# Mutating a minibinder against a Cenarchaeum helix-turn-helix regulator

The target is a helix-turn-helix transcriptional regulator from unclassified Cenarchaeum.

Target sequence: MDGLRLLRCICDEMRFGILEQLSQGEMTVGQIVQKIKRDQPLVSHHLKTLKECGIVSSESRGRHVVYRISSERLSALIVQIQEAGDEINDICDSTCCAK

Starting binder sequence: PSEDEEAEEVIQIVADSIYDDGKKVMTKMFSEMSKKMKKKTLNRLEAYSKRNIAEADKVAEHPEYAYEHYGMMLNLAKELKAQ

This is the structural model for those sequences.
Amino acid sequence: MDGLRLLRCICDEMRFGILEQLSQGEMTVGQIVQKIKRDQPLVSHHLKTLKECGIVSSESRGRHVVYRISSERLSALIVQIQEAGDEINDICDSTCCAK
Amino acid sequence: PSEDEEAEEVIQIVADSIYDDGKKVMTKMFSEMSKKMKKKTLNRLEAYSKRNIAEADKVAEHPEYAYEHYGMMLNLAKELKAQ
Repeated sequence: MDGLRLLRCICDEMRFGILEQLSQGEMTVGQIVQKIKRDQPLVSHHLKTLKECGIVSSESRGRHVVYRISSERLSALIVQIQEAGDEINDICDSTCCAK
Repeated sequence: PSEDEEAEEVIQIVADSIYDDGKKVMTKMFSEMSKKMKKKTLNRLEAYSKRNIAEADKVAEHPEYAYEHYGMMLNLAKELKAQ
């Protein structure tokens, strides 16, 4: 997957939010739903998209399916984007973020 | 745990796995359940799925995703009841 395809996969409010949760550790869909507080069909739809892109993988563990970010490199990238976004928000709070 | 709590847990497990292999997950769980509990769980799964389909236009954030999601759950319940 090239960099632009990666960006297209994660450039969505729901998908990035899911990735932020998974960067903290693997989760079931129910756990993600509880963290994000959106309905399960919506979360499951976006998890399917992330899985099709290869950014997220799933594993059957007993009776549960657990989702995770496919690699530590991808997980670290999500954290870096999150941190960069926080830096921009700080700047925008003082000078540049309009509705 | 009560029979109602076990059934609700199974429904959530099915919902979590429906895009990955919900039938395989349910088959494994059923190998560990009594016949009474299997019947109760499948009836509740079917009713849960039908209710969410019927209410999707009014309560779901994206009804088309709800129809797909709960429709797959409903079809699974019907298939397993036929076995």

All structures and binding outcomes here are computed predictions, and none is measured.

## Trial 1: lysine in place of Ala15

The starting binder is the incumbent, the best design so far. Its Ala15, in helix 1, hydrogen-bonds through its backbone to target Gln40. Does lysine here improve predicted binding?

Result: Yes, an improvement, and this variant becomes the incumbent. Lys15 keeps the bond and also packs against Gln40, probably thanks to its longer side chain. Binder His69 gains a hydrogen bond to target Ser44.

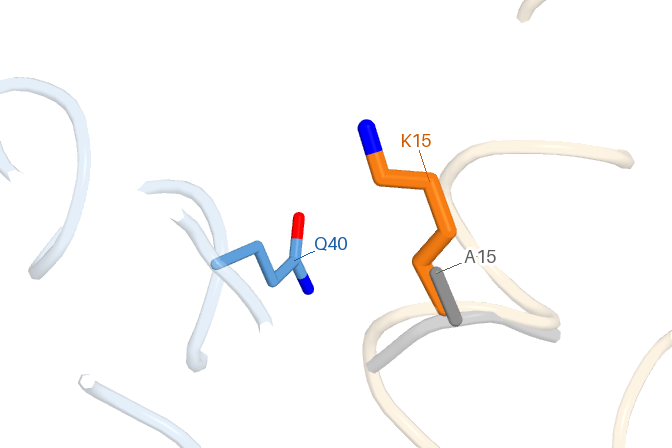
Lysine in place of Ala15 beside Gln40, with the old side chain gray, the new one orange and target residues blue. Only one of the repeated predictions is pictured each time, with dashes for its possible hydrogen bonds; the discussion ignores those that don't recur across predictions.

## Trial 2: phenylalanine in place of His69, asparagine in place of Met72

In binder helix 4, His69 contacts target Pro41 and Ser44, while Met72 has no lasting contact. What would you expect these mutations to do to binding?

Result: They are predicted to strengthen it, and both join the incumbent. Phe69 lies against target Gln40, Pro41 and Ser44, and Asn72 stays clear. A nonpolar ring may suit this surface, though neither mutation is tested alone.

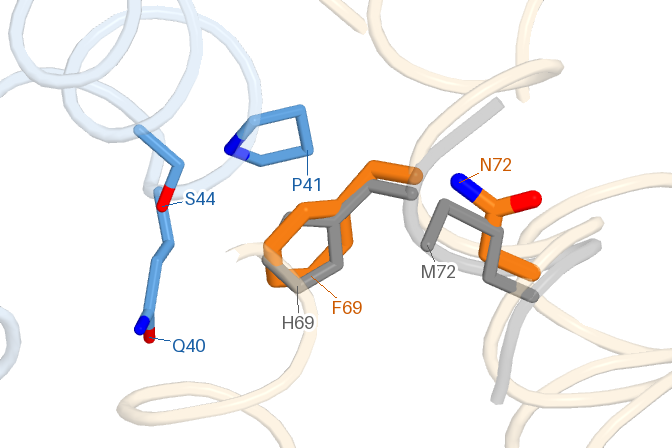
Phenylalanine in place of His69 and asparagine in place of Met72, with target Gln40, Pro41 and Ser44.

## Trial 3: arginine in place of Glu9, histidine in place of Ser17

Binder Glu9, in helix 1, has no stable contact, and Ser17, in the following loop, grazes target Val65. Would you expect this pair to help engagement?

Result: No, predicted engagement seems unaffected, so the incumbent stays. His17 packs against target Arg63, His64 and Val65, but Arg9 brings positive charge near Arg63. Gains and losses may cancel.

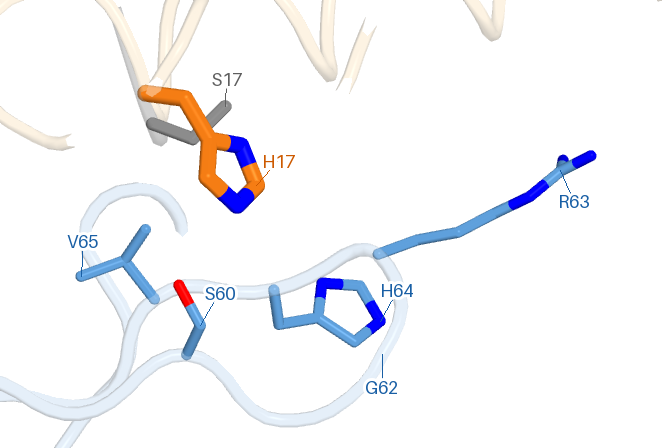
Histidine in place of Ser17, with target Arg63, His64 and Val65.

## Trial 4: alanine in place of Gly22

Gly22, in binder helix 2, makes no regular contact with the target. Does the alanine variant bind more poorly than the incumbent?

Result: No, it is predicted to bind more strongly and becomes the incumbent. Ala22 makes no contact either, but the pose shifts. Binder Glu6 and Glu9 reach target Arg63, and Val14 replaces Gln12 and Lys15 in bonding to target Gln40. Alanine favors helices more than glycine does, so it may act by steadying helix 2.

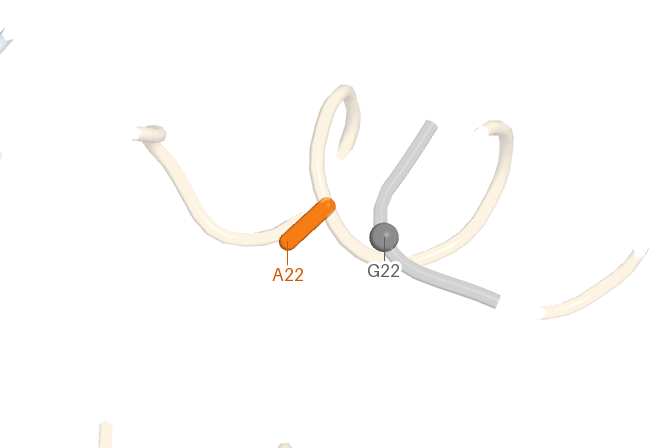
Alanine in place of Gly22, with no target residue near enough to draw.

## Trial 5: methionine in place of Ala60

Ala60, in the binder loop before helix 4, brushes target Asp39. Is methionine likely to harm binding?

Result: No, it is predicted to be neutral and is not kept. Met60 packs on target Asp39 and Pro41, but neighboring Glu61 loses several contacts, perhaps offsetting the gain.

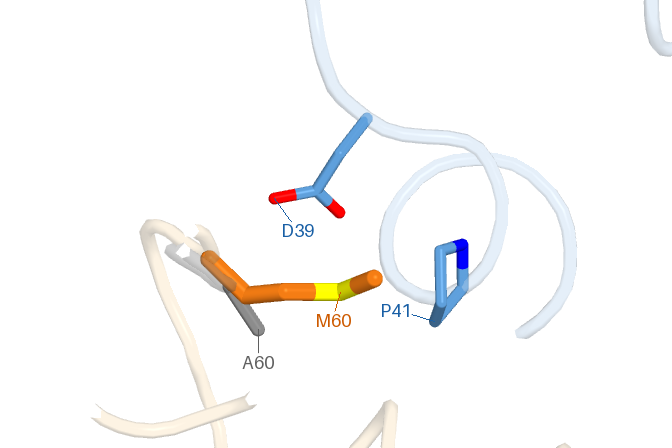
Methionine in place of Ala60, with target Asp39 and Pro41.

## Trial 6: isoleucine in place of Ala66

Ala66, in binder helix 4, rests on target Pro41. Does isoleucine reduce the binder's hold?

Result: Yes, the predicted hold is reduced, and the incumbent stays. Ile66 still meets Pro41, but binder Glu61 loses its packing on target Arg38 and its hydrogen bonds with Asp39. The branched side chain may crowd this spot.

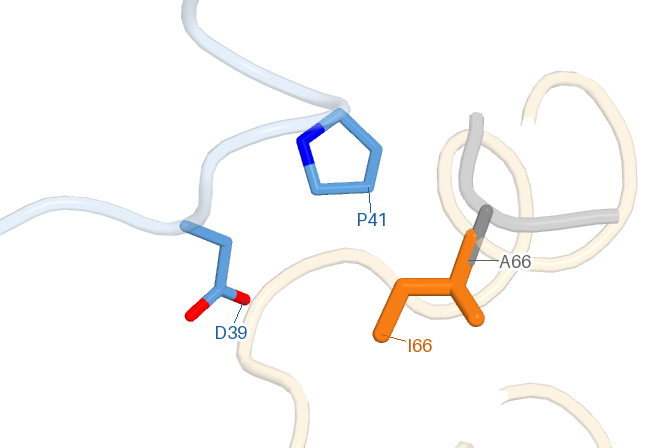
Isoleucine in place of Ala66, with target Asp39 and Pro41.

## Trial 7: valine in place of Ile18, alanine in place of Asp20

Binder Ile18, in a loop, packs against target Ser44, Leu47, Lys48 and Tyr67. Asp20, in helix 2, only skims Lys48. Does this pair improve binding?

Result: No, a predicted regression, so it is dropped. Val18 no longer reaches Ser44, and Ala20 loses touch with the target. Looser packing or the lost charge near Lys48 could be responsible.

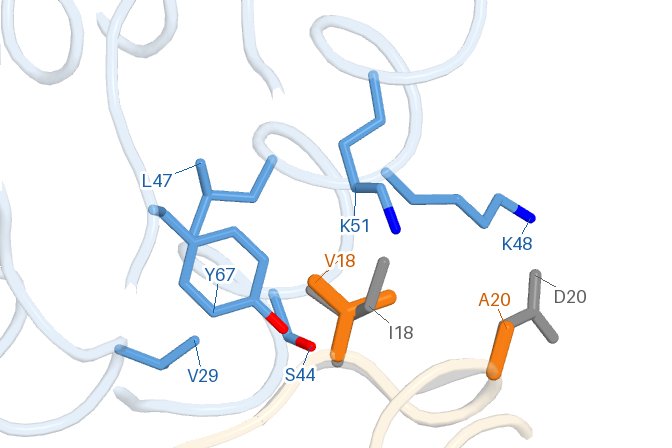
Valine in place of Ile18 and alanine in place of Asp20, with target Ser44, Leu47, Lys48 and Tyr67.

## Trial 8: leucine in place of Glu61

Glu61, in a binder loop, forms a salt bridge with target Arg38, hydrogen-bonds with Asp39 despite their like charges, and packs on Leu42. What would leucine do to binding?

Result: It is predicted to weaken it greatly and is discarded. Leu61 packs on all three residues but loses the salt bridge and the bond to Asp39's backbone. Packing apparently cannot replace the carboxylate.

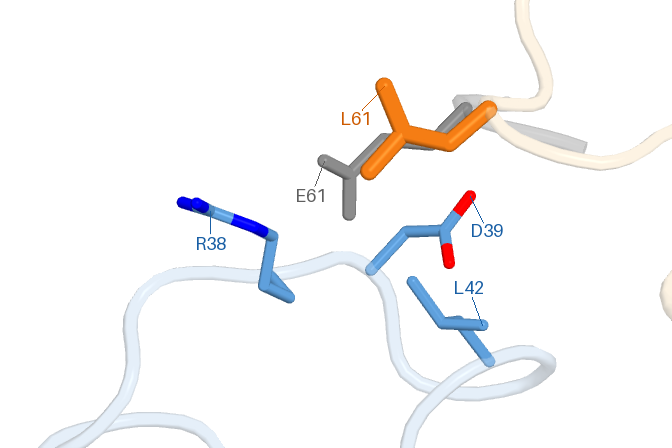
Leucine in place of Glu61, with target Arg38, Asp39 and Leu42.

## Trial 9: phenylalanine in place of Glu9, glycine in place of Tyr65

Binder Glu9 now forms a salt bridge with target Arg63. Tyr65, in helix 4, covers target Pro41, Leu42 and His45, hydrogen-bonding to the histidine. Would these mutations help engagement?

Result: No, they should hinder it, by prediction, and neither is kept. Phe9 retains only packing, and Gly65 scarcely reaches Pro41. Losing the tyrosine ring is a plausible cause, but the lost salt bridge may contribute.

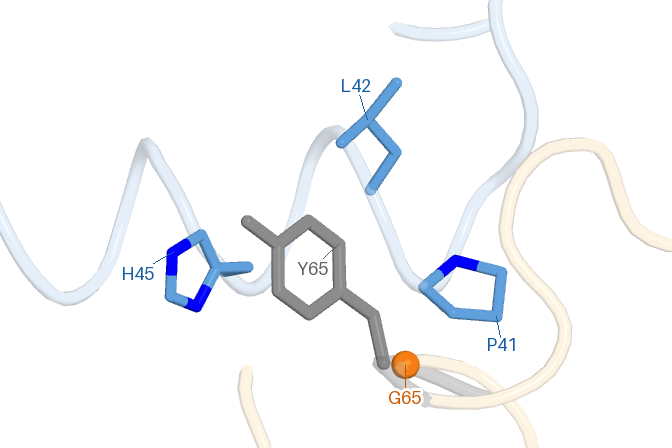
Glycine in place of Tyr65, with target Pro41, Leu42 and His45.

## Trial 10: alanine in place of Val14

Val14, in binder helix 1, hydrogen-bonds through its backbone to target Gln40. Does the alanine variant bind more poorly?

Result: No, predicted binding is comparable, and the incumbent stays. Ala14 makes the same bond, which presumably does not need valine's side chain.

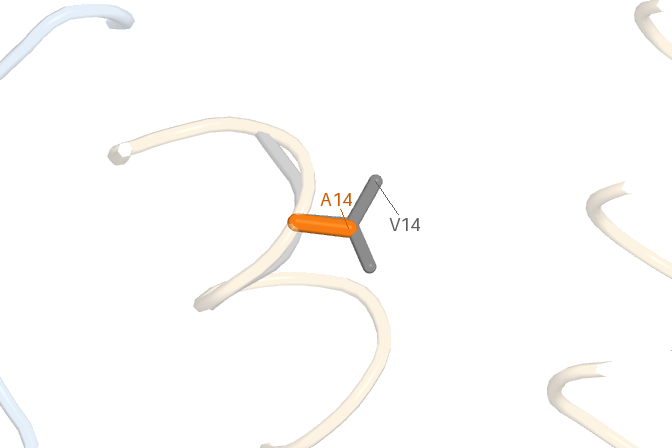
Alanine in place of Val14, with no target residue near enough to draw.

## Trial 11: glutamate in place of both Asp16 and Asp21

Binder Asp16, in helix 1, hydrogen-bonds to target Thr28 and the backbones of Val29 and Gly30. Asp21, in helix 2, forms a salt bridge with target Lys51, hydrogen-bonds to Ser58 and Tyr67, and packs on Val65. Is lengthening both likely to be harmful?

Result: Yes, it is predicted to be very harmful and is rejected. Glu16 loses the bonds to Thr28 and Gly30, while Glu21 keeps its partners. Reach seems to matter as well as charge, perhaps chiefly at position 16, though the two effects are not separated.

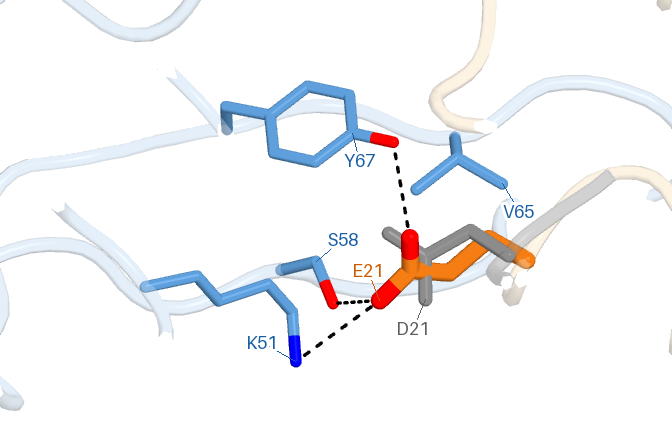
Glutamate in place of Asp21, with target Lys51, Ser58, Val65 and Tyr67.

## Trial 12: lysine in place of Glu61

Binder Glu61 sits against target Arg38, Asp39 and Leu42. Does reversing its charge reduce the hold?

Result: Yes, the predicted hold falls sharply, and the incumbent stays. Lys61 forms no lasting contact, even with acidic Asp39. Together with the leucine result, this suggests that pairing with Arg38 is central here.

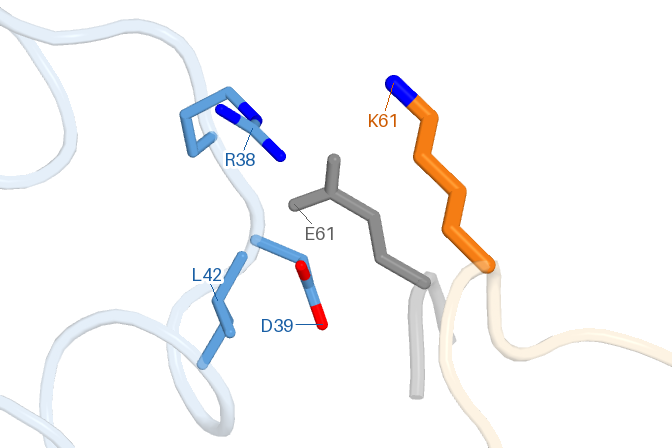
Lysine in place of Glu61, with target Arg38, Asp39 and Leu42.

## Trial 13: leucine in place of Glu6, valine in place of Thr41

Binder Glu6, in helix 1, forms a salt bridge with target Arg63. Thr41, in helix 3, has no stable contact. Does this pair improve binding?

Result: No; predicted binding is neither better nor worse, and neither is kept. Both new residues stay off the target. The salt bridge looks dispensable, perhaps because binder Glu9 also pairs with Arg63.

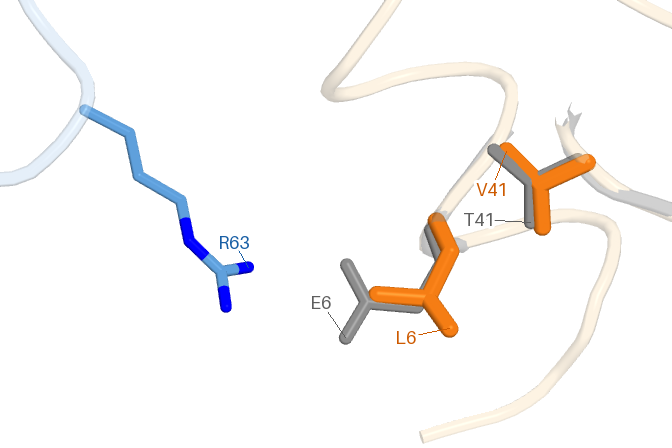
Leucine in place of Glu6 and valine in place of Thr41, with target Arg63.

## Trial 14: threonine in place of Asp21

Binder Asp21 bonds to target Lys51, Ser58 and Tyr67. What would threonine do to binding?

Result: It is predicted to weaken it greatly and is dropped. Thr21 merely grazes target Val65. An uncharged hydroxyl apparently cannot serve those three partners.

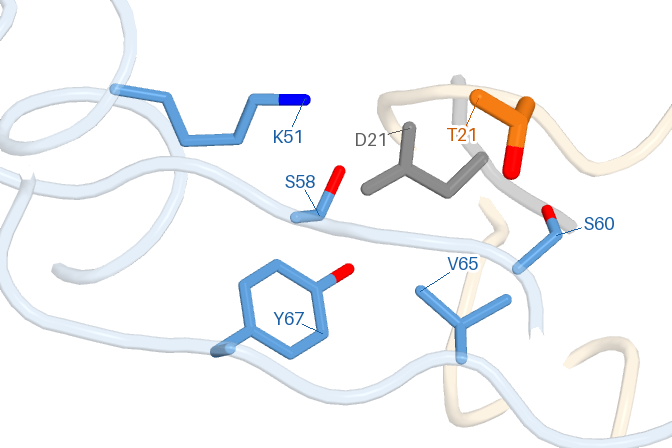
Threonine in place of Asp21, with target Lys51, Ser58, Val65 and Tyr67.

## Trial 15: tyrosine in place of Phe69

Binder Phe69 lies against target Gln40 and Ser44. Would tyrosine help engagement?

Result: No, predicted engagement seems unaffected, so phenylalanine stays. Tyr69 keeps the packing and adds a hydrogen bond to Gln40, which may only replace one to water.

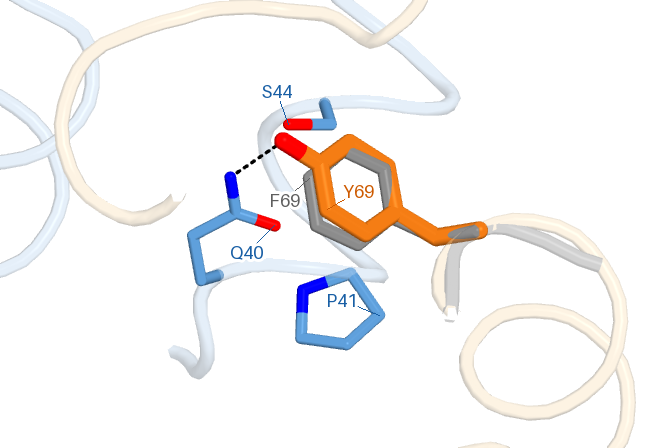
Tyrosine in place of Phe69, with target Gln40, Pro41 and Ser44.

## Trial 16: alanine in place of Ser17, leucine in place of Met29

Binder Ser17 now hydrogen-bonds through its backbone to target Gln40, and Met29, in helix 2, packs on target Arg63. Does this variant bind more poorly?

Result: Yes, predicted binding is weaker, and the incumbent stays. Leu29 still meets Arg63, but Ala17 loses its bond, and binder residues 14 to 16 each lose one too. Serine may help shape this stretch, though either mutation could be responsible.

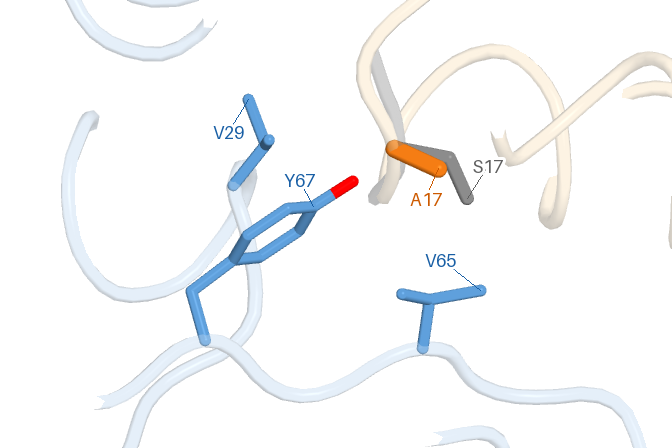
Alanine in place of Ser17, with target Val29, Val65 and Tyr67.

## Trial 17: glycine in place of Ala60

Binder Ala60 makes only glancing contact with target Asp39. Is glycine likely to be harmful?

Result: Yes, it is predicted to be harmful and is not kept. The local contact is unchanged and does not explain this, though distant binder residues 14 to 16 lose hydrogen bonds. Since methionine is tolerated, glycine may make the loop too flexible.

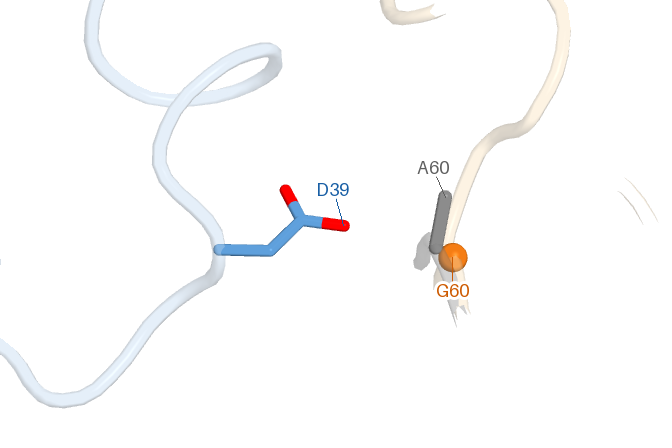
Glycine in place of Ala60, with target Asp39.

## Trial 18: leucine in place of Asp21

Besides bonding to target Lys51, Ser58 and Tyr67, binder Asp21 packs against Val65 and Tyr67. Does leucine reduce the hold?

Result: Yes, the predicted hold is far weaker, and the incumbent stays. No reliable bound arrangement emerges, so new contacts cannot be described. Like threonine, leucine lacks the carboxylate this site seems to need.

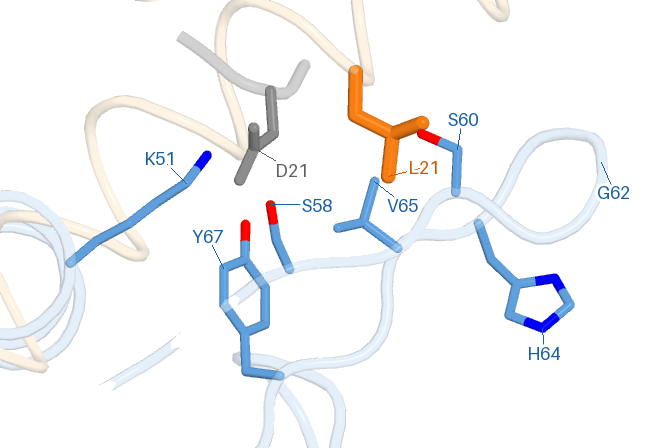
Leucine in place of Asp21, laid onto the incumbent's pose, with target Lys51, Ser58, Val65 and Tyr67.

## Trial 19: aspartate in place of Ile13

Ile13, in binder helix 1, packs against target Arg63. Does aspartate improve binding?

Result: No, a large predicted regression, so it is rejected. Asp13 gains a salt bridge with Arg63, but binder Glu9 loses its packing there, and backbone bonds at positions 14 and 15 rearrange. Isoleucine's nonpolar bulk may be needed to seat helix 1.

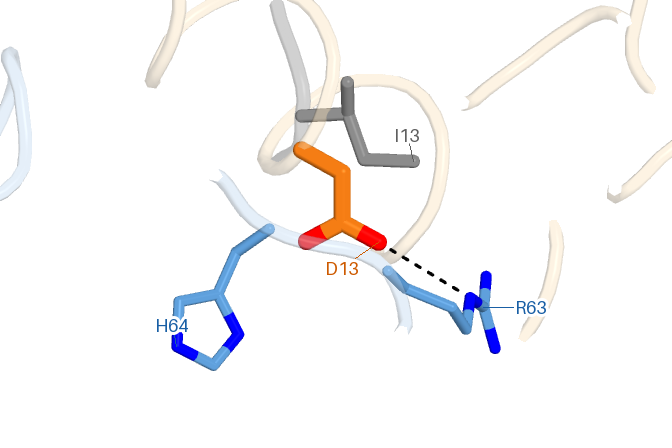
Aspartate in place of Ile13, with target Arg63 and His64.

## The final design

The best design comes from trial 4 and carries Lys15, Ala22, Phe69 and Asn72. Its interface is confidently modelled, and its predicted binding is far better than the starting binder's.

Final sequence: PSEDEEAEEVIQIVKDSIYDDAKKVMTKMFSEMSKKMKKKTLNRLEAYSKRNIAEADKVAEHPEYAYEFYGNMLNLAKELKAQ

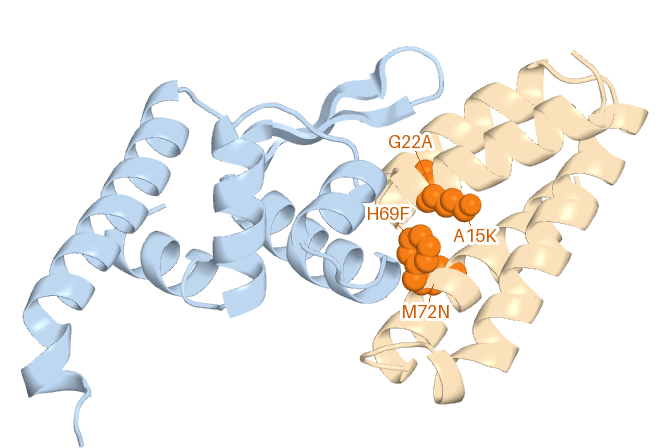
The final complex, with the target pale blue, the binder pale orange and side chains that differ from the start as orange spheres.

## What this target wants

The predictions favor two well-placed acids on the binder: Asp21 against target Lys51, Ser58 and Tyr67, and Glu61 against target Arg38. Paired mutations suggest, less firmly, keeping the short Asp16 near target Thr28 and Gly30, and Ile18 against target Ser44, Leu47, Lys48 and Tyr67.

Around target Gln40 to His45, the models favor aromatic rings at binder positions 65 and 69, again on paired evidence, with a small Ala66 between them. They also favor nonpolar Ile13 against target Arg63, Lys15 near target Gly30, and Ala22 in helix 2.

They argue against removing either key acid, adding bulk at position 66, or placing glycine at 60 or aspartate at 13. An extra hydrogen bond or salt bridge does not by itself ensure better predicted binding.